Q: A tryptophan sits on a helix of the target, a toxin from Chromatiaceae, in a site that mixes hydrophobic and acidic side chains. How does a 90-residue minibinder meet it?

Target: MIYRLSVQAEADLAEIWVYSAEQWNLEQADRYIDALLSRFEWLCENLLLWKPRPEITEGLYSYPQQSHVIYFRAQGDPPGLIEIVRVLHGRMEPARHL

Starting binder: DPDALSPEEEAELRREIAEHPEEVIRAMAEDLPEMRRLAEEHRSERAKRPAIKFSIYLSPLKTTKDKDVAAQVLMRAVRKRKMFLREVSQ

Predicted starting complex, target first:
């Protein structure tokens, strides 16, 4: 199984990187992004640990990472791909941003 | 590190950024669509991370006014482009 980013998830990562670079430094921002990218790879290998979020929308899953929550969908039957839909700060309401 | 910029390459890039920052940023941004196409065409998982990071680094360059920060960010983008090209060439 592999992952891809939606257009909006790419934008979310760029915003996270910029915020992190402003609050800390470029090296810490790089580490924060690398941890998120590694988590996407990990989610592709650990399907049993996905958290279903049908109360937001059918077929959506989430997983927390650092101060953010990764929202994603499986594609295919059986699943061969996950699409990272959004990466939102843990204090944001997901229904407003999905 | 074969993907690191040499001191000479870094000095040249810093000079280009100081003299023509908008042209350097534009040239890098013009590469992004082709990098995305190549990543999809080759389906290389090892090329995925450098392509994503390249895109992330380009995003703030349009609004960054501090030239030392812009140079550091652009050097990161250049390194990721170099890594990407290595991965898709096998």

A: Mainly through its third helix, which runs from the target's N-terminal strand to that tryptophan, Trp17, with its second and fourth helices alongside. All structures and binding effects here come from evaluating computer models, not from measurement.

Q: In the binder's third helix, Lys48 touches target Tyr3 and hydrogen-bonds to its backbone, while Lys53 meets target Asp34 and Leu37. Would p.Lys48Gln + p.Lys53Tyr be a step backward?

A: No, a predicted step forward, and this variant becomes the baseline. Gln48 keeps the same contacts. Tyr53 lies against target Ile33 and Leu37 and hydrogen-bonds to Asp34 and the Asp30 backbone. A ring with a hydroxyl plausibly suits this half-greasy, half-polar patch, though neither swap is isolated.

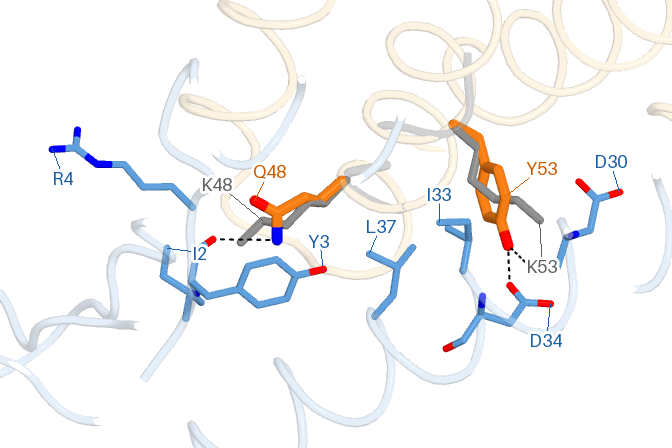
The p.Lys48Gln + p.Lys53Tyr swaps near target Tyr3, Asp30, Ile33, Asp34 and Leu37, with old side chains gray, new ones orange and target residues blue. Only one of the repeated predictions is pictured each time, with dashes for its possible hydrogen bonds; the text counts only contacts that most of the models share.

Q: Binder Arg36, in the second helix, forms a salt bridge with target Glu10, and Pro60 rests on target Trp17 and Val18. True or false: p.Arg36Asn + p.Pro60Leu weakens binding.

A: True, predicted binding is far weaker. Asn36 finds no stable partner, Leu60 trades target Val18 for Ala14, and binder Ile56 loses Trp17. Lost charge pairing or disturbed packing could be responsible.

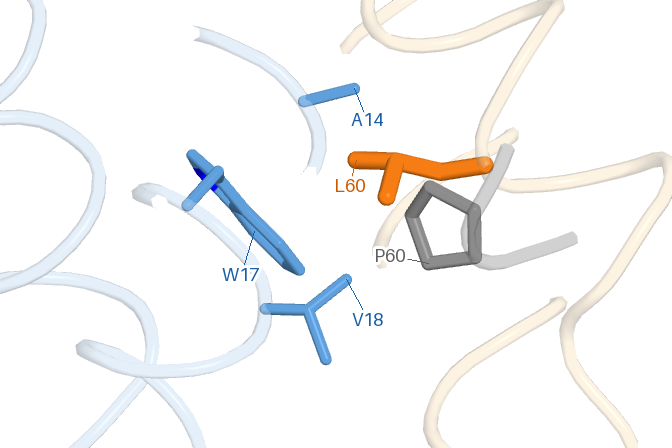
The p.Pro60Leu swap beside target Ala14, Trp17 and Val18.

Q: Binder Tyr57 touches target Trp17 and hydrogen-bonds to Asp30; Met75, in the fourth helix, has no lasting contact. Up, down or flat for p.Tyr57Phe + p.Met75Phe?

A: Flat, by prediction. Phe57 keeps the tryptophan contact without the hydrogen bond, and Phe75 stays unengaged. The hydroxyl appears dispensable.

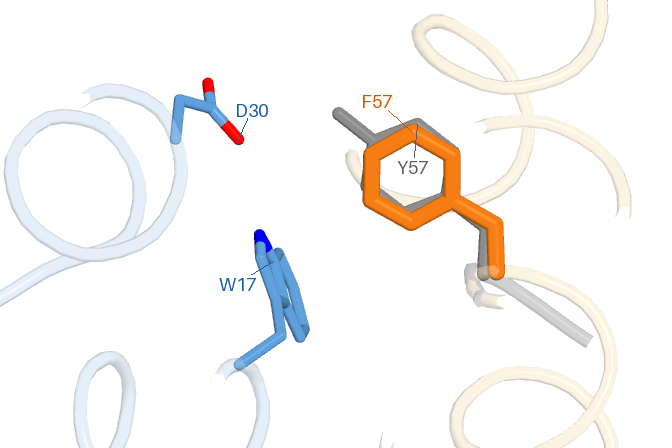
The p.Tyr57Phe swap with target Trp17 and Asp30.

Q: Binder Arg49 bridges target Asp34 and Glu41, also reaching Leu37 and Ser38. Ile52 nestles among target Tyr3, Leu5 and Leu37. Does p.Arg49Lys + p.Ile52Ser make the binder stick better?

A: No, modelled binding gets worse. Lys49 loses the Glu41 bridge, and Ser52 retains only Leu37. Serine is probably too small and polar here, while lysine spans two acids less readily than arginine.

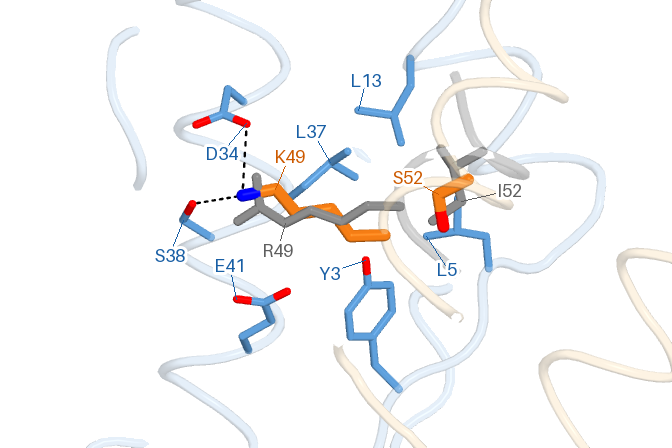
The p.Arg49Lys + p.Ile52Ser swaps amid target Tyr3, Leu5, Asp34, Leu37 and Glu41.

Q: Binder Glu45 sits against the like-charged target Glu41, and Tyr57 meets target Trp17 and Asp30. Would p.Glu45Phe + p.Tyr57Ala be a setback?

A: Yes, predicted binding worsens sharply. Phe45 reaches target Ile2, Tyr3, Glu41 and Cys44, but Ala57 holds on to nothing. Losing the ring beside Trp17 is a likely cause, although the phenylalanine may contribute.

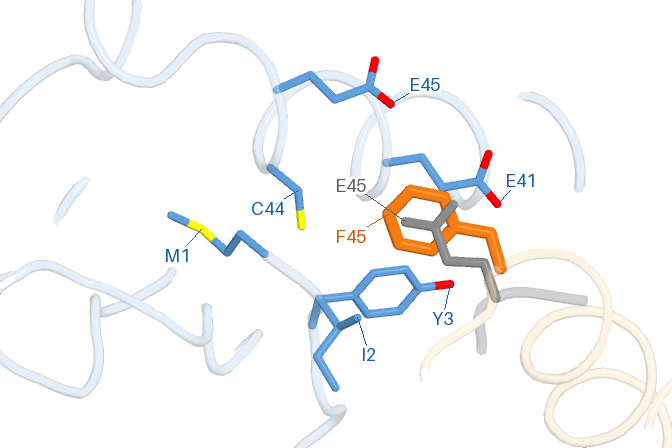
The p.Glu45Phe swap near target Ile2, Tyr3, Glu41 and Cys44.

Q: Binder Ser59 only grazes target Ala14. Arg76, in the fourth helix, touches target Leu26 and pairs with Asp30. True or false: p.Ser59His + p.Arg76Lys makes a weaker binder.

A: False; computed binding barely shifts. His59 settles against Ala14, and Lys76 keeps both contacts while adding a salt bridge to target Glu27. Either positive side chain seems to serve.

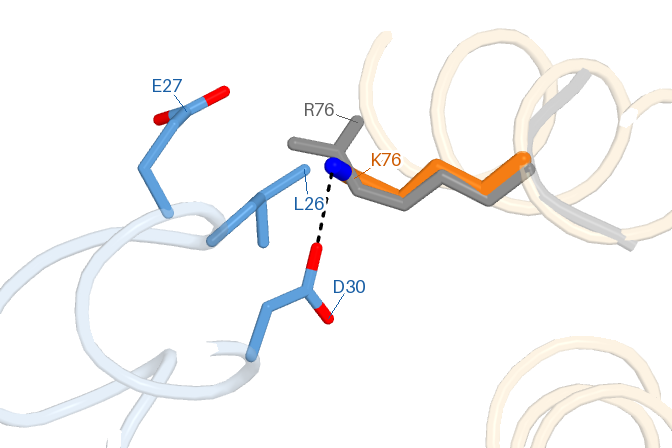
The p.Arg76Lys swap with target Leu26, Glu27 and Asp30.

Q: Binder Gln48 holds the backbone of target Tyr3, and Arg76 meets target Leu26 and Asp30. Is p.Gln48Trp + p.Arg76Tyr up, down or flat?

A: Down, steeply, in the prediction. Both rings touch the same target residues, but the backbone hydrogen bond and the salt bridge disappear. Bulk apparently cannot replace these polar links; their separate costs are unknown.

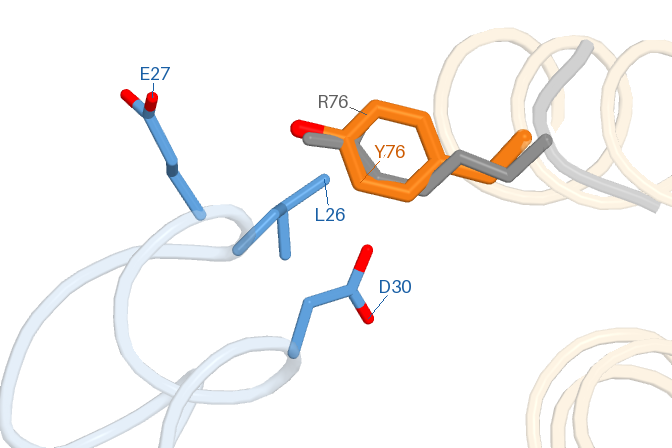
The p.Arg76Tyr swap facing target Leu26, Glu27 and Asp30.

Q: Binder Ile52 sits among target Tyr3, Leu5 and Leu37, and Val73, in the fourth helix, touches target Trp17. Does p.Ile52Tyr + p.Val73Phe tighten binding?

A: No, binding is expected to be much worse. Tyr52 leaves Leu37, reaches target Glu10 and hydrogen-bonds to the Leu5 backbone. Phe73 still meets Trp17. Either ring may be too large for its place.

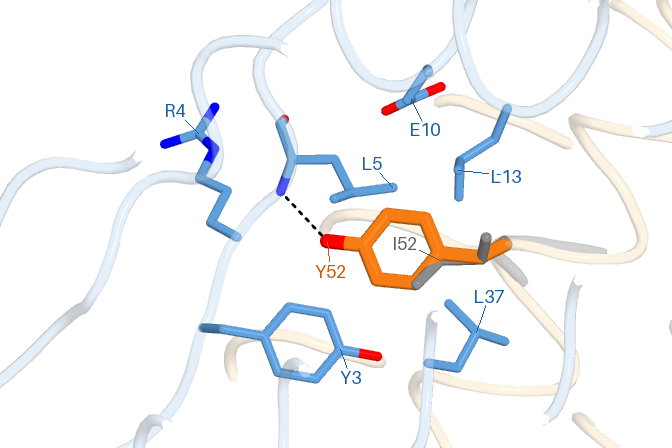
The p.Ile52Tyr swap among target Tyr3, Leu5, Glu10 and Leu37.

Q: Binder Asp31, in the second helix, has no persistent contact, and Glu45 lies against target Glu41. Would p.Asp31Glu + p.Glu45Asp be a step backward?

A: No, a step forward in predicted binding, and both swaps enter the baseline. Glu31 remains unengaged and Asp45 still neighbors Glu41, so the contacts do not explain the gain.

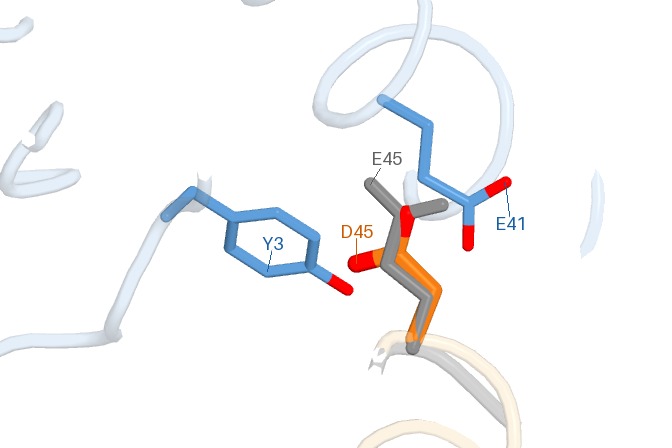
The p.Glu45Asp swap near target Tyr3 and Glu41.

Q: Binder Ser59 brushes target Ala14, and Met75 has no regular partner. True or false: p.Ser59Ile + p.Met75Phe weakens binding.

A: False; modelled binding hardly moves. Ile59 makes fuller contact with Ala14, and Phe75 again finds nothing. As with histidine, extra contact at position 59 seems to earn little.

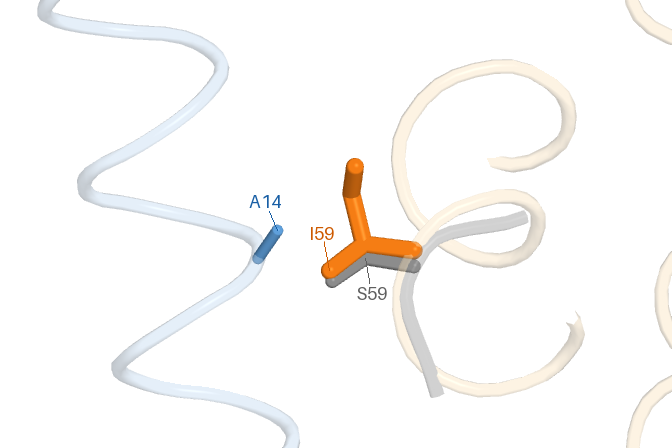
The p.Ser59Ile swap beside target Ala14.

Q: Binder Arg43, in a loop, touches target Ile2, and Ile52 meets target Tyr3, Leu5 and Leu37. Up, down or flat for p.Arg43Tyr + p.Ile52Arg?

A: Down, by a large predicted margin. Tyr43 keeps Ile2. Arg52 hydrogen-bonds to the Tyr3 backbone but leaves Leu37, and binder Gln48 loses its hold on Tyr3. A long, charged side chain probably disrupts this hydrophobic cluster.

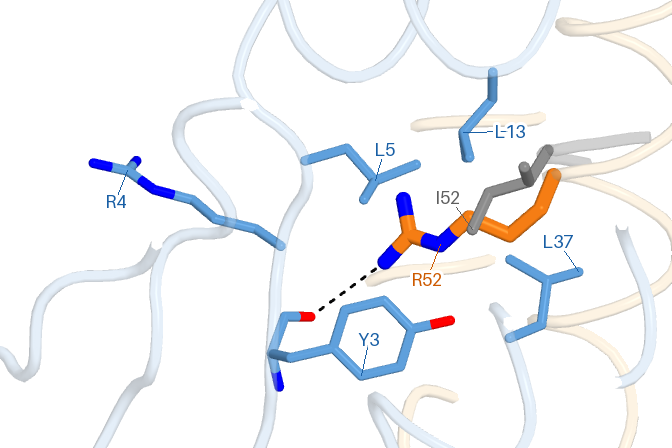
The p.Ile52Arg swap among target Tyr3, Leu5 and Leu37.

Q: Binder Arg49 spans target Asp34 and Glu41, while Ile52 joins target Tyr3, Leu5 and Leu37. Does p.Arg49Lys + p.Ile52Val improve binding?

A: No, the prediction is worse. Lys49 bridges only Glu41, and the shorter Val52 misses Tyr3. Both swaps preserve chemical character but shorten reach, which may explain the loss.

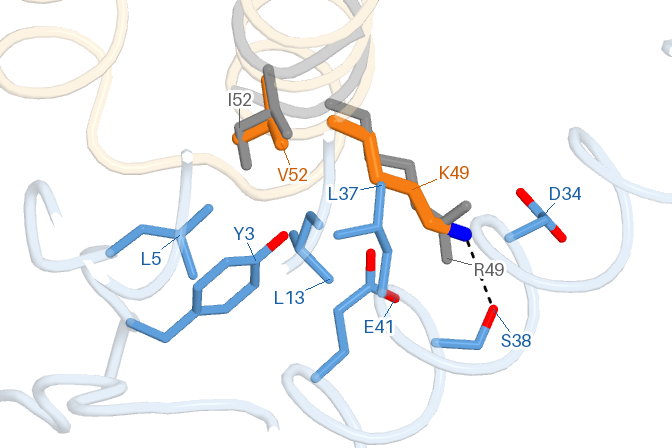
The p.Arg49Lys + p.Ile52Val swaps with target Tyr3, Leu5, Asp34, Leu37 and Glu41.

Q: Binder Ile52 touches target Tyr3, Leu5 and Leu37, and Tyr57 meets target Trp17 and Asp30. Would p.Ile52Met + p.Tyr57Trp set the binder back?

A: Yes, computed binding worsens greatly. Met52 misses Tyr3, and Trp57 keeps only Trp17. Binder Ile56 and Arg76 also lose target Ala14 and Leu26, respectively. Shape seems to matter beyond hydrophobicity, at one position or both.

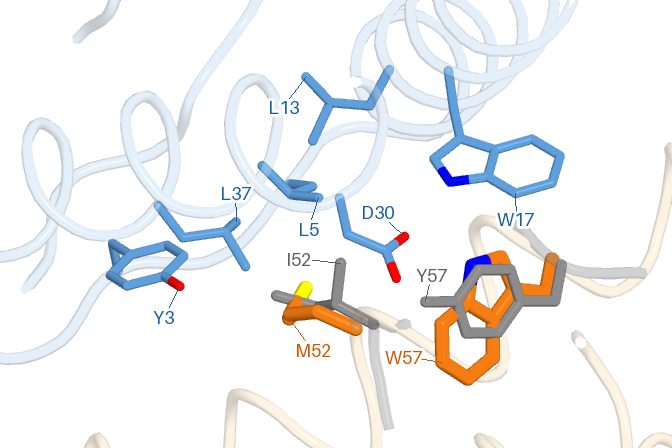
The p.Ile52Met + p.Tyr57Trp swaps near target Tyr3, Leu5, Trp17, Asp30 and Leu37.

Q: Binder Tyr53 covers target Ile33 and Leu37 and hydrogen-bonds to Asp30 and Asp34. Val69, in the fourth helix, makes no consistent contact. True or false: p.Tyr53Met + p.Val69Leu weakens binding.

A: False; predicted binding is about the same. Met53 keeps Ile33 and Leu37 without the hydrogen bonds, and Leu69 reaches target Leu26. Nonpolar coverage may be the main job at 53, unless Leu69 masks a loss.

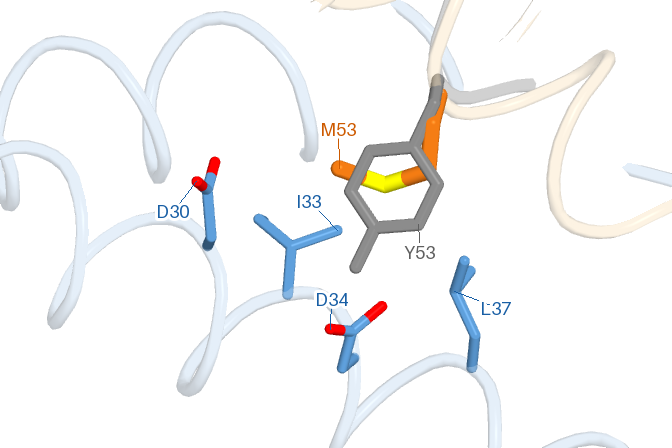
The p.Tyr53Met swap with target Asp30, Ile33, Asp34 and Leu37.

Q: Binder Arg49 pairs with target Asp34 and Glu41, and Tyr53 meets target Asp30, Ile33, Asp34 and Leu37. Is p.Arg49Lys + p.Tyr53Ile up, down or flat?

A: Down, according to the models. Lys49 forms neither salt bridge, and Ile53 touches only Leu37. Every variant with Lys49 does worse, which points toward arginine, but each carries another swap that also sheds contacts.

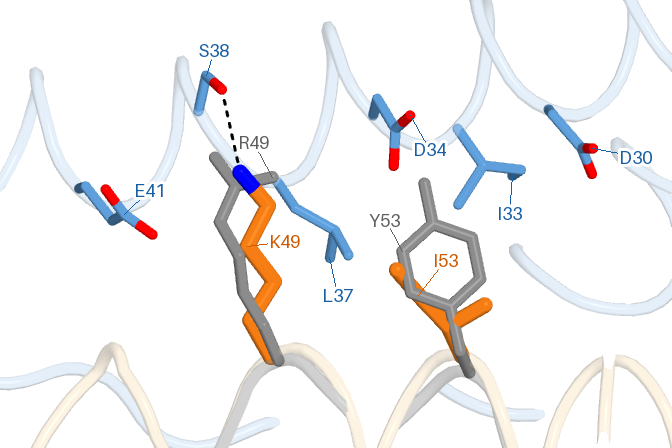
The p.Arg49Lys + p.Tyr53Ile swaps facing target Ile33, Asp34, Leu37 and Glu41.

Q: Binder Arg43 leans on target Ile2, and Pro60 on target Trp17 and Val18. Does p.Arg43Gly + p.Pro60Val make the binder stick better?

A: No, expected binding stays roughly where it is. Gly43 only skims Ile2, suggesting that contact matters little. Val60 keeps both of proline's partners, unlike the longer leucine.

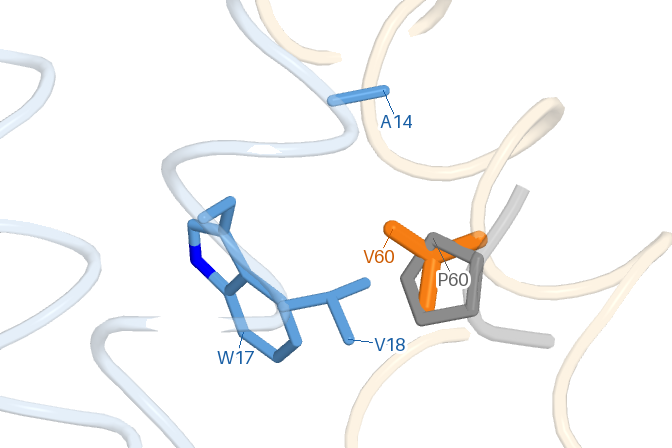
The p.Pro60Val swap beside target Ala14, Trp17 and Val18.

Q: Binder Arg43 touches target Ile2, and Asp45 sits by target Glu41. Would p.Arg43Gly + p.Asp45Pro be a step backward?

A: No, the prediction is more like standing still. Gly43 again nearly loses Ile2, and Pro45 touches Glu41 without a negative charge. Removing that like-charge pairing brings no evident benefit.

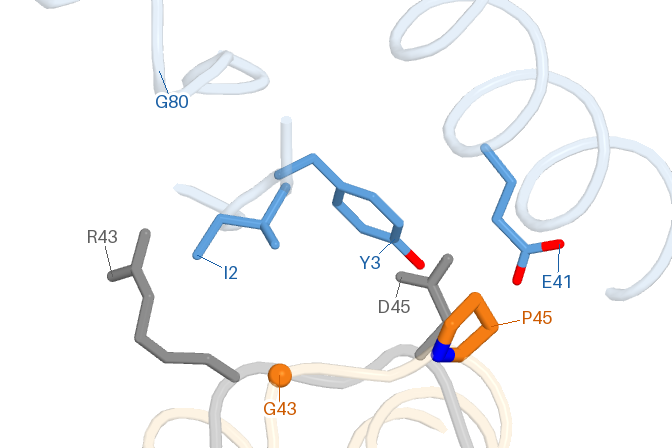
The p.Arg43Gly + p.Asp45Pro swaps near target Ile2, Tyr3 and Glu41.

Q: Which design comes out best?

A: The baseline carrying p.Asp31Glu + p.Glu45Asp + p.Lys48Gln + p.Lys53Tyr. It is predicted to bind better than the starting design, with a confidently modelled interface.

Final binder: DPDALSPEEEAELRREIAEHPEEVIRAMAEELPEMRRLAEEHRSDRAQRPAIYFSIYLSPLKTTKDKDVAAQVLMRAVRKRKMFLREVSQ

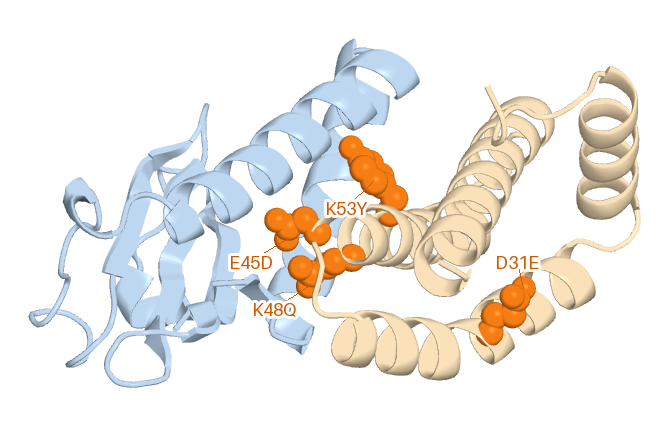
The final complex, with the target pale blue, the binder pale orange and side chains that differ from the start as orange spheres.

Q: What does this target want from a binder?

A: The predictions favor a snug hydrophobic core along the third helix, though paired swaps leave individual credit uncertain. They favor binder Ile52 against target Tyr3, Leu5 and Leu37, and tyrosine or methionine at 53 over target Ile33 and Leu37. Around target Trp17, they favor tyrosine or phenylalanine at 57 and a compact proline or valine at 60, alongside Ile56 and Val73.

Positive charge appears to suit the target's acids: binder Arg36 for Glu10, Arg49 for Asp34 and Glu41, and arginine or lysine at 76 for Asp30. Binder Gln48 supplies a hydrogen bond to the target's strand backbone, while positions 43, 59 and 75 look tolerant.

The models argue against replacing Ile52, removing or enlarging the ring at 57, and giving up salt bridges for bulk. Added contacts alone do not reliably improve predicted binding.